# Reading swaps in a minibinder against a Brevundimonas CSD protein

The starting design is a 92-residue minibinder modelled against the strands and loops of a CSD domain-containing protein from Brevundimonas.

Target: MGTIKFVDPKGRFAMISRDDKLPKVFVHLSAAQDAGLEGLVKGHRLSFRLRHQPDGRTQATDISAI

Starting design: SIERITKEEFLEILNKYKNEIIEKKIDDDADMISINISKKLKDKIIEKVKELGKKFYILVIPDPKYYSPDMPIYDVYVPFDDDYNPNFKKIN

Structure prediction before any mutation:
Amino acid sequence: MGTIKFVDPKGRFAMISRDDKLPKVFVHLSAAQDAGLEGLVKGHRLSFRLRHQPDGRTQATDISAI
Amino acid sequence: SIERITKEEFLEILNKYKNEIIEKKIDDDADMISINISKKLKDKIIEKVKELGKKFYILVIPDPKYYSPDMPIYDVYVPFDDDYNPNFKKIN
């Protein structure tokens, strides 16, 4: 669970502030589109799963609006 | 260990190059500075942070609106929150 805190001015990605206070999570526009969302909006709340990449990056997946 | 550059120190560097920055946006709520700059200026800014003996984290994305094969333009995002984020590249 988290809140969109930063949105790329061009709408390509956002950063989610987590309720558990762990580091913010990156979310790509494509993950929002896959969930049927129209876009990434600052202040919106999302549920999501974390996907850990081999290079150490972590992204939000399986996004749902709350 | 290498200290992280402060927002104030970074803004001082940006002020030295203010006439070369296409756009700058400061999001105080998210503690993020976003700048739209040439590759040459990006490399100069990175060099200046290293000259101070500091580190910072950046995300660099090509800017399709101002693309030129001879002068590439980038959107550069620099966070200043206390959180480490693995999606940003560590410099220094």

The binder's Met32, Leu59, Ile61 and Tyr77 cover target Phe6 and Phe13, its aspartates pair with target lysines and Arg12, and its third helix lies along target Met15, Pro23 and Lys24. All structures and binding effects here are computed, with none tested by experiment. Each mutant is built on and compared with the reference, the best design so far.

## Mutant 1

What does Lys39Glu do in the binder's second helix?

Prediction: The modelled interaction is essentially unchanged. Neither side chain keeps contact with the target, which probably explains why reversing the charge matters so little. Lys39 stays.

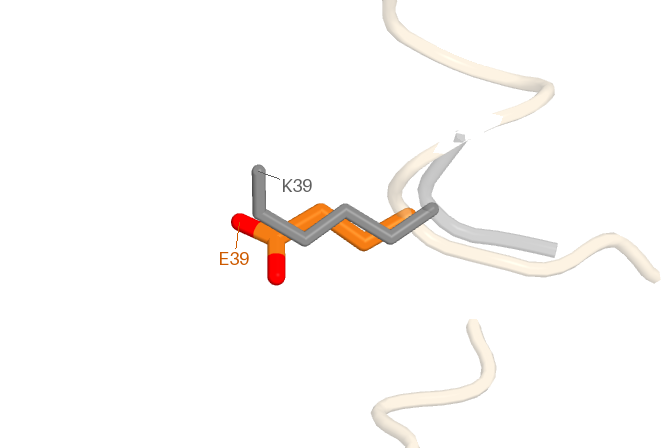
Lys39Glu, with the old side chain gray and the new orange; target residues, otherwise blue, are too distant to appear. These views use one predicted model apiece and draw its polar contacts as dashes; some don't hold up in repeat predictions, and the text doesn't count them.

## Mutant 2

How does Leu59Ala, in the third strand, fare?

Prediction: It is disfavored by the calculation. Leucine rests against target Phe13, whereas alanine makes no lasting contact, and binder Ile61 also loses its packing against target Arg12. A methyl group seems too short to cover the aromatic ring, so Leu59 stays.

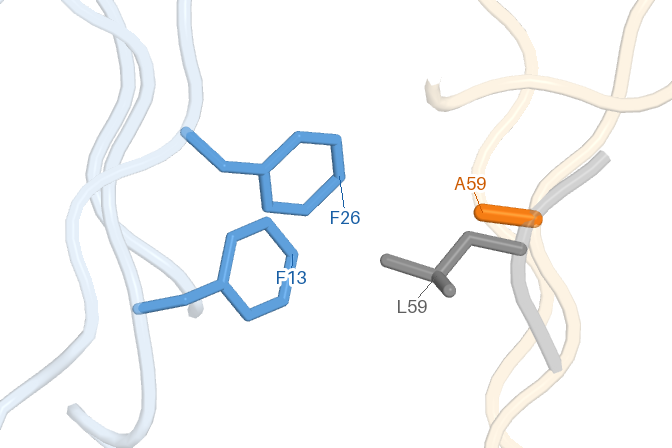
Leu59Ala beside target Phe13 and Phe26.

## Mutant 3

What follows from combining Met32Glu, Asp63Leu and Asn87Tyr?

Prediction: The mutant comes out far behind and is dropped. In the reference, strand residue Met32 covers target Phe6, loop residue Asp63 pairs with target Lys10, and helical Asn87 meets target Phe26, Arg57 and the Thr58 backbone. The mutant cannot be placed reliably, so its contacts are unknown. A charge against an aromatic ring is plausibly costly, but no swap is isolated.

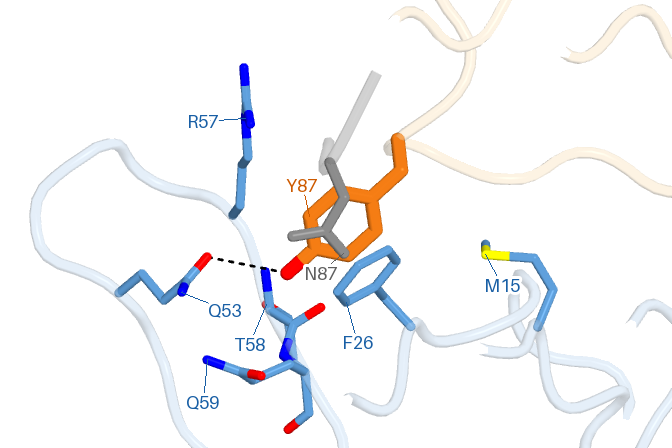
Asn87Tyr among target Met15, Phe26, Arg57 and Thr58.

## Mutant 4

How do the binder swaps Ile26Val, Ala30Thr and Lys42Phe compare with the reference?

Prediction: They come out about level and are not kept. Binder positions 26 and 42 have no regular target partner, and loop residue Thr30 lies against target Lys5 and Phe6 as alanine does. Binder Asp29 loses its salt bridge to target Lys5 without evident net cost.

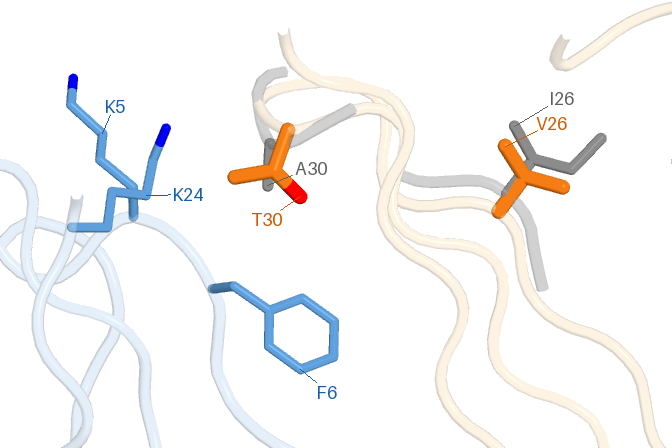
Ala30Thr and Ile26Val with target Lys5, Phe6 and Lys24.

## Mutant 5

What happens with Asn36Ser in the second strand and Lys90Glu in the fifth?

Prediction: The modelled interaction gets stronger, and this becomes the reference. Ser36 grazes target Lys10, where asparagine has no lasting contact, and binder Glu23 gains a salt bridge to that lysine. Position 90 stays out of contact. The smaller serine may make room for the bridge, or added negative charge may suit this lysine-rich face; their shares cannot be separated.

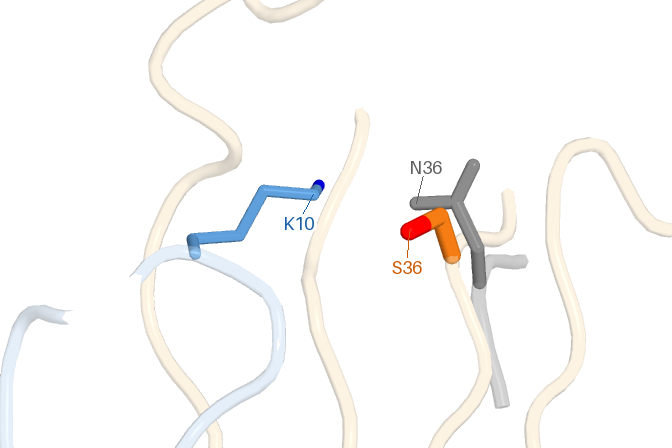
Asn36Ser near target Lys10.

## Mutant 6

What is the effect of the loop swap Asp63Met?

Prediction: The calculation shows no clear preference, and Asp63 stays. Methionine trades the salt bridge with target Lys10 for packing against it, while binder Pro62 loses its backbone hydrogen bond to target Arg12. Contact with lysine's hydrocarbon stem may offset these losses.

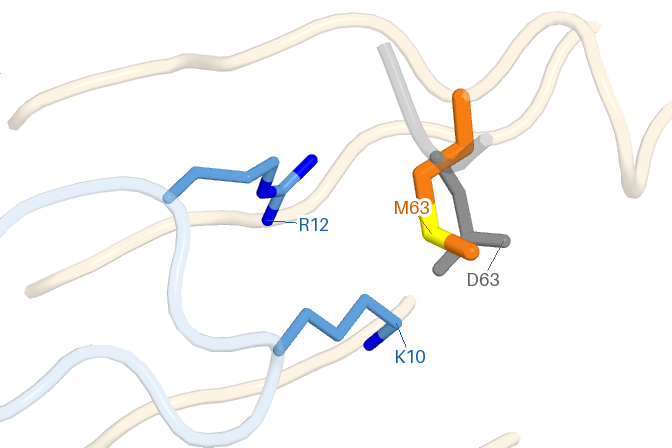
Asp63Met with target Lys10 and Arg12.

## Mutant 7

How does Asp83Ser, in the third helix, affect the complex?

Prediction: It is predicted to stabilize the complex and is carried forward. Aspartate leans on target Pro23 and forms a salt bridge with target Lys24. Serine instead hydrogen-bonds to that lysine, including backbone to backbone. A small polar residue may let the chains fit together better, outweighing an exposed charge pair.

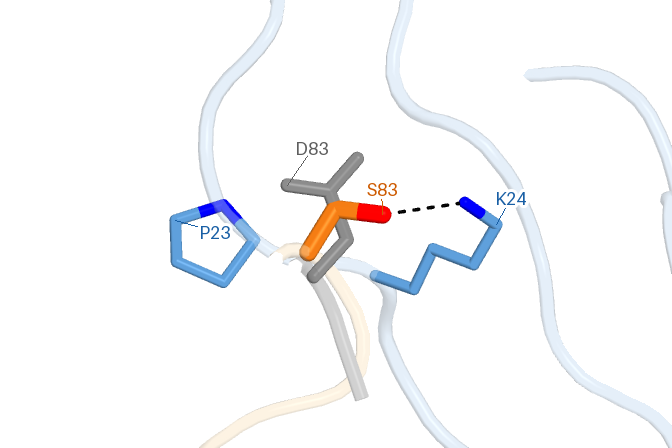
Asp83Ser beside target Pro23 and Lys24.

## Mutant 8

What do Glu23Gly and Asp27Gly do in the first strand?

Prediction: The modelled interaction gets much weaker, so neither is kept. Glu23 brushes target Lys10, while Asp27 lies against target Phe6 and pairs with target Lys42. The glycines keep none of this, and binder Asp29 and Ala30 lose their bridge and packing with target Lys5. Lost charge pairing and a floppier strand could both contribute.

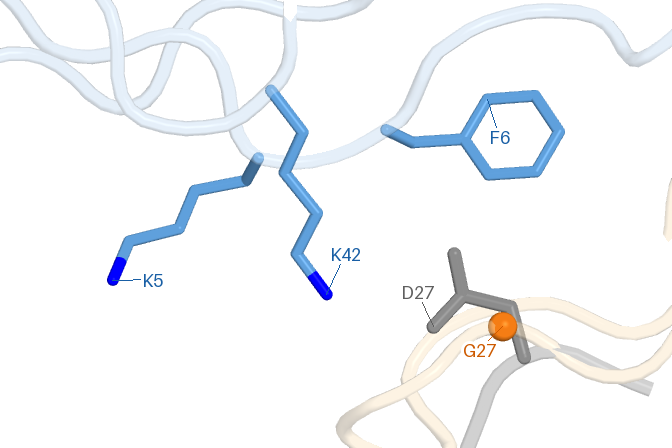
Asp27Gly with target Lys5, Phe6 and Lys42.

## Mutant 9

How does Asn15Asp in the first helix fare with the loop swap Pro64Glu?

Prediction: The pair is strongly disfavored by the calculation and discarded. Position 15 stays off the target and position 64 only skims target Arg12, so local contacts explain little. Elsewhere, binder Ser83 loses its hydrogen bonds to target Lys24 and binder Tyr84 leaves target Met15, although binder Asp29 and Asn85 gain contacts. Removing a rigid proline might shift the binder's seating.

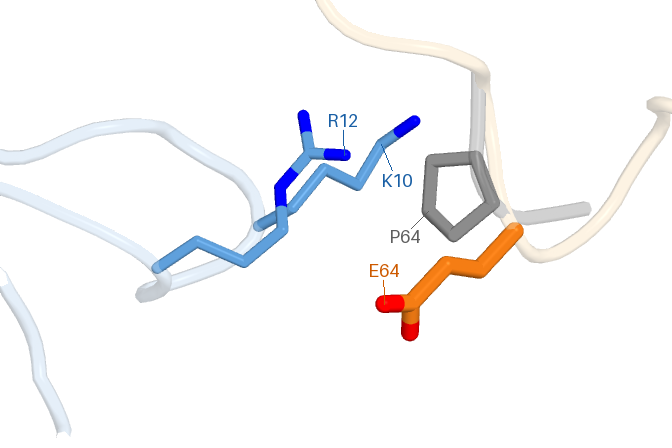
Pro64Glu near target Lys10 and Arg12.

## Mutant 10

What results from Asp63Ile, Tyr77Arg and Tyr84Arg together?

Prediction: The mutant falls far behind, and the reference stands. No trustworthy arrangement of the complex emerges. In the reference, Asp63 pairs with target Lys10 and helical Tyr84 covers target Met15 and Lys24. Tyr77, in the fourth strand, nestles against target Phe6, Asp8 and Phe13, hydrogen-bonding to target Asp8 and Arg12. Replacing aromatic rings with positive charges probably suits this basic surface poorly.

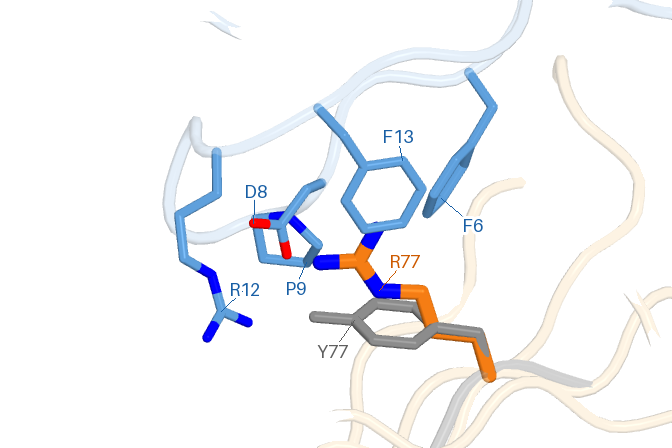
Tyr77Arg, laid onto the earlier design's pose, with target Phe6, Asp8, Arg12 and Phe13.

## Mutant 11

Where do Tyr77Ile, Ser83Leu and Asn87Met leave the design?

Prediction: They are predicted to destabilize the complex greatly and are dropped. Ile77 still meets target Phe6 and Phe13 but lacks tyrosine's hydrogen bonds. Leu83 disengages, and Met87 rests on target Phe26 and Arg57 without asparagine's bonds to the backbone of target Lys24 and Thr58. Binder Tyr84 also loses its packing. New packing elsewhere apparently cannot replace what is lost.

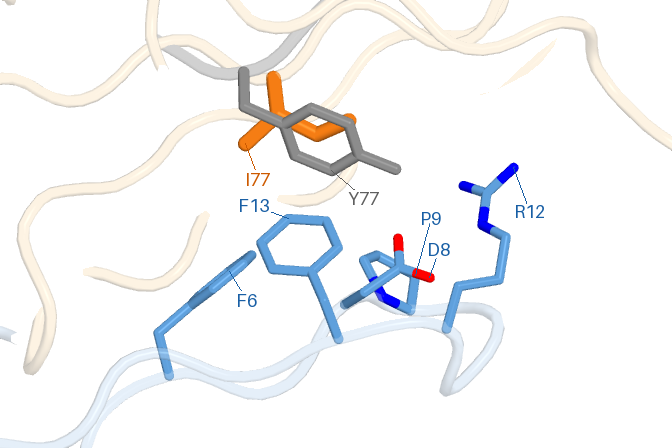
Tyr77Ile among target Phe6, Asp8, Arg12 and Phe13.

## Mutant 12

What is the combined effect of Lys25Glu, Ser36Leu and Asn87Gln?

Prediction: The modelled interaction holds about steady, and the reference is retained. Glu25 lies against target Pro9 as lysine does, and position 36 still grazes target Lys10. Gln87 keeps contact with target Met15 and the hydrogen bonds to the target backbone, consistent with its conserved amide, while its other packing moves from target Arg57 to Thr58.

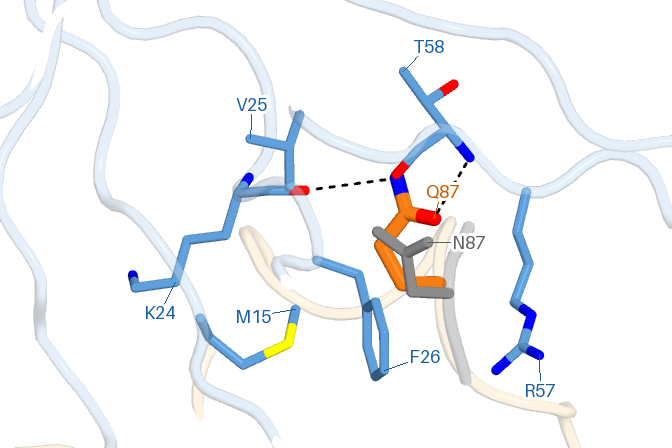
Asn87Gln with target Met15, Lys24, Arg57 and Thr58.

## Mutant 13

How do Glu3Lys, Met71Asn and Asn85Ala fare?

Prediction: They roughly tie with the reference and are not adopted. Loop positions 3 and 71 stay clear of the target, and helical Asn85 gives up only a glancing contact with target Pro23. Binder Ile61 gains packing against target Arg12 while binder Asp75 loses it against target Lys10, perhaps an even trade.

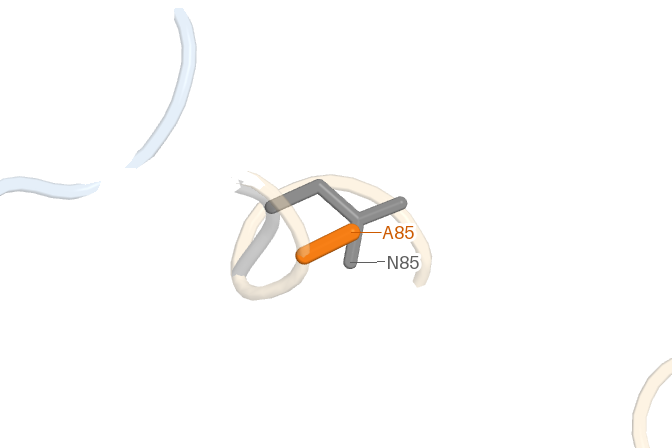
Asn85Ala, with no target residue near enough to draw.

## Mutant 14

What does Ser36Leu do alone?

Prediction: It is heavily disfavored by the calculation, so Ser36 stays. Either residue only brushes target Lys10, but binder Lys25 and Ser34 leave target Pro9 and binder Tyr84 leaves target Met15, while binder Ile61 and Pro86 gain packing. Leucine may shift the binder's seating. Mutant 12 tolerates the same swap, however, so its cost seems to depend on the accompanying residues, in a way the contacts do not explain.

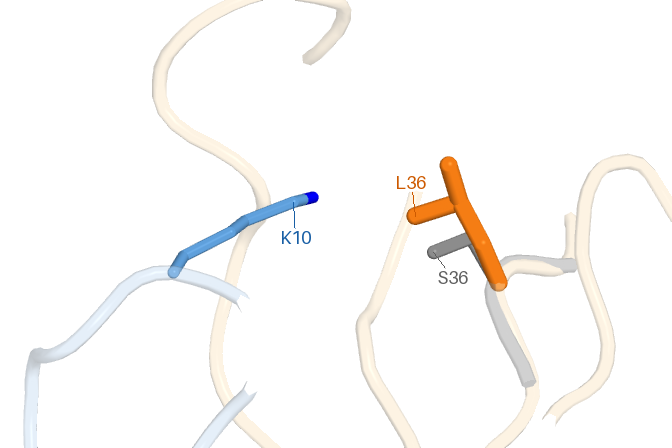
Ser36Leu near target Lys10.

## Mutant 15

What happens with the helix swaps Asn19Asp, Ser83Asp and Asn85Glu?

Prediction: The modelled interaction gets weaker, and none is kept. Asp83 retains the backbone hydrogen bond to target Lys24, with packing and a salt bridge replacing serine's other hydrogen bond. Position 19 stays out of contact, and position 85 loses its light touch on target Pro23. The result agrees with the preference for serine in mutant 7, though the other swaps may contribute.

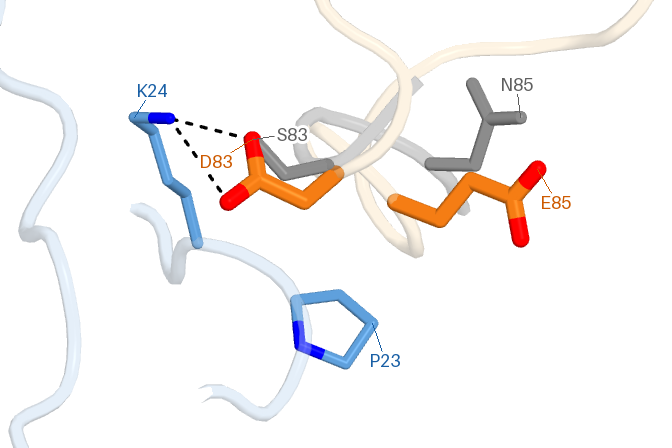
Ser83Asp and Asn85Glu beside target Pro23 and Lys24.

## Mutant 16

How do Lys25Tyr, Asp82Glu and Pro86Leu compare with the reference?

Prediction: They come out ahead and are carried forward. Tyr25, in the first strand, maintains the contact with target Pro9. In the third helix, Leu86 settles against target Pro23, which proline only skims, and position 82 remains unengaged. Binder Ile61 gains packing, while binder Ser34 and Asp75 lose some. Better nonpolar cover of the target's prolines is a plausible cause, but no single swap can be credited.

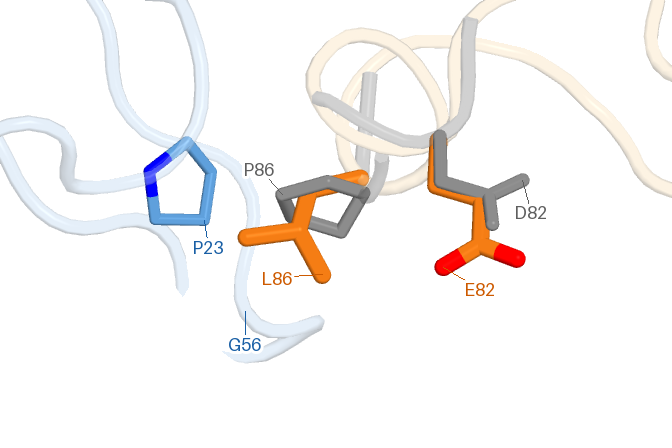
Pro86Leu and Asp82Glu with target Pro23 and Gly56.

## The resulting design

Mutant 16 is the best overall, far ahead of the start in the prediction. It carries Lys25Tyr, Asn36Ser, Asp82Glu, Asp83Ser, Pro86Leu and Lys90Glu, and its interface is modelled with confidence.

Final design: SIERITKEEFLEILNKYKNEIIEKYIDDDADMISISISKKLKDKIIEKVKELGKKFYILVIPDPKYYSPDMPIYDVYVPFDESYNLNFKEIN

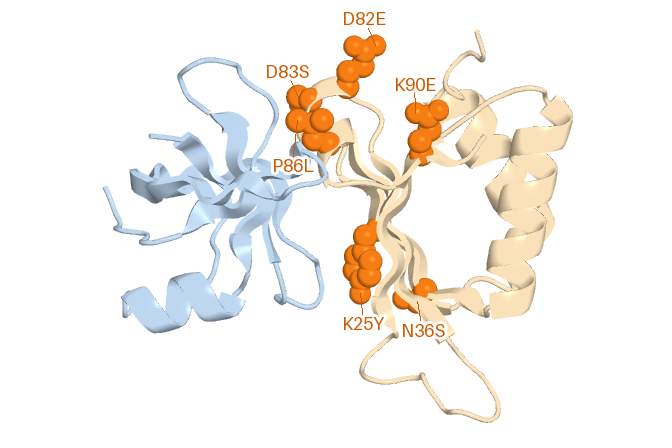
The final complex, with the target pale blue, the binder pale orange and side chains that differ from the start as orange spheres.

## What this target wants

The predictions favor substantial nonpolar side chains over target Phe6 and Phe13, supplied by binder Met32, Leu59, Ile61 and Tyr77, whose hydroxyl also offers hydrogen bonds. Of these, only Leu59 is tested alone. Around them, acidic binder residues 23, 27, 29, 63, 75 and 81 meet the target's positive charges, although methionine is tolerated at 63.

Along the third helix, the calculation favors serine at 83 and accepts either amide at 87, while binder Tyr84 and Phe88 cover target Met15. Binder Tyr25 and Leu86, facing the target's prolines, are favored as a group with Glu82, as is Ser36 with Glu90.

The predictions argue against shrinking Leu59 or introducing Leu36 alone. They also disfavor combinations that put charges against the target's aromatic patch, place glycines at binder positions 23 and 27, replace binder Pro64, or strip the hydrogen-bonding groups from binder positions 77, 83 and 87.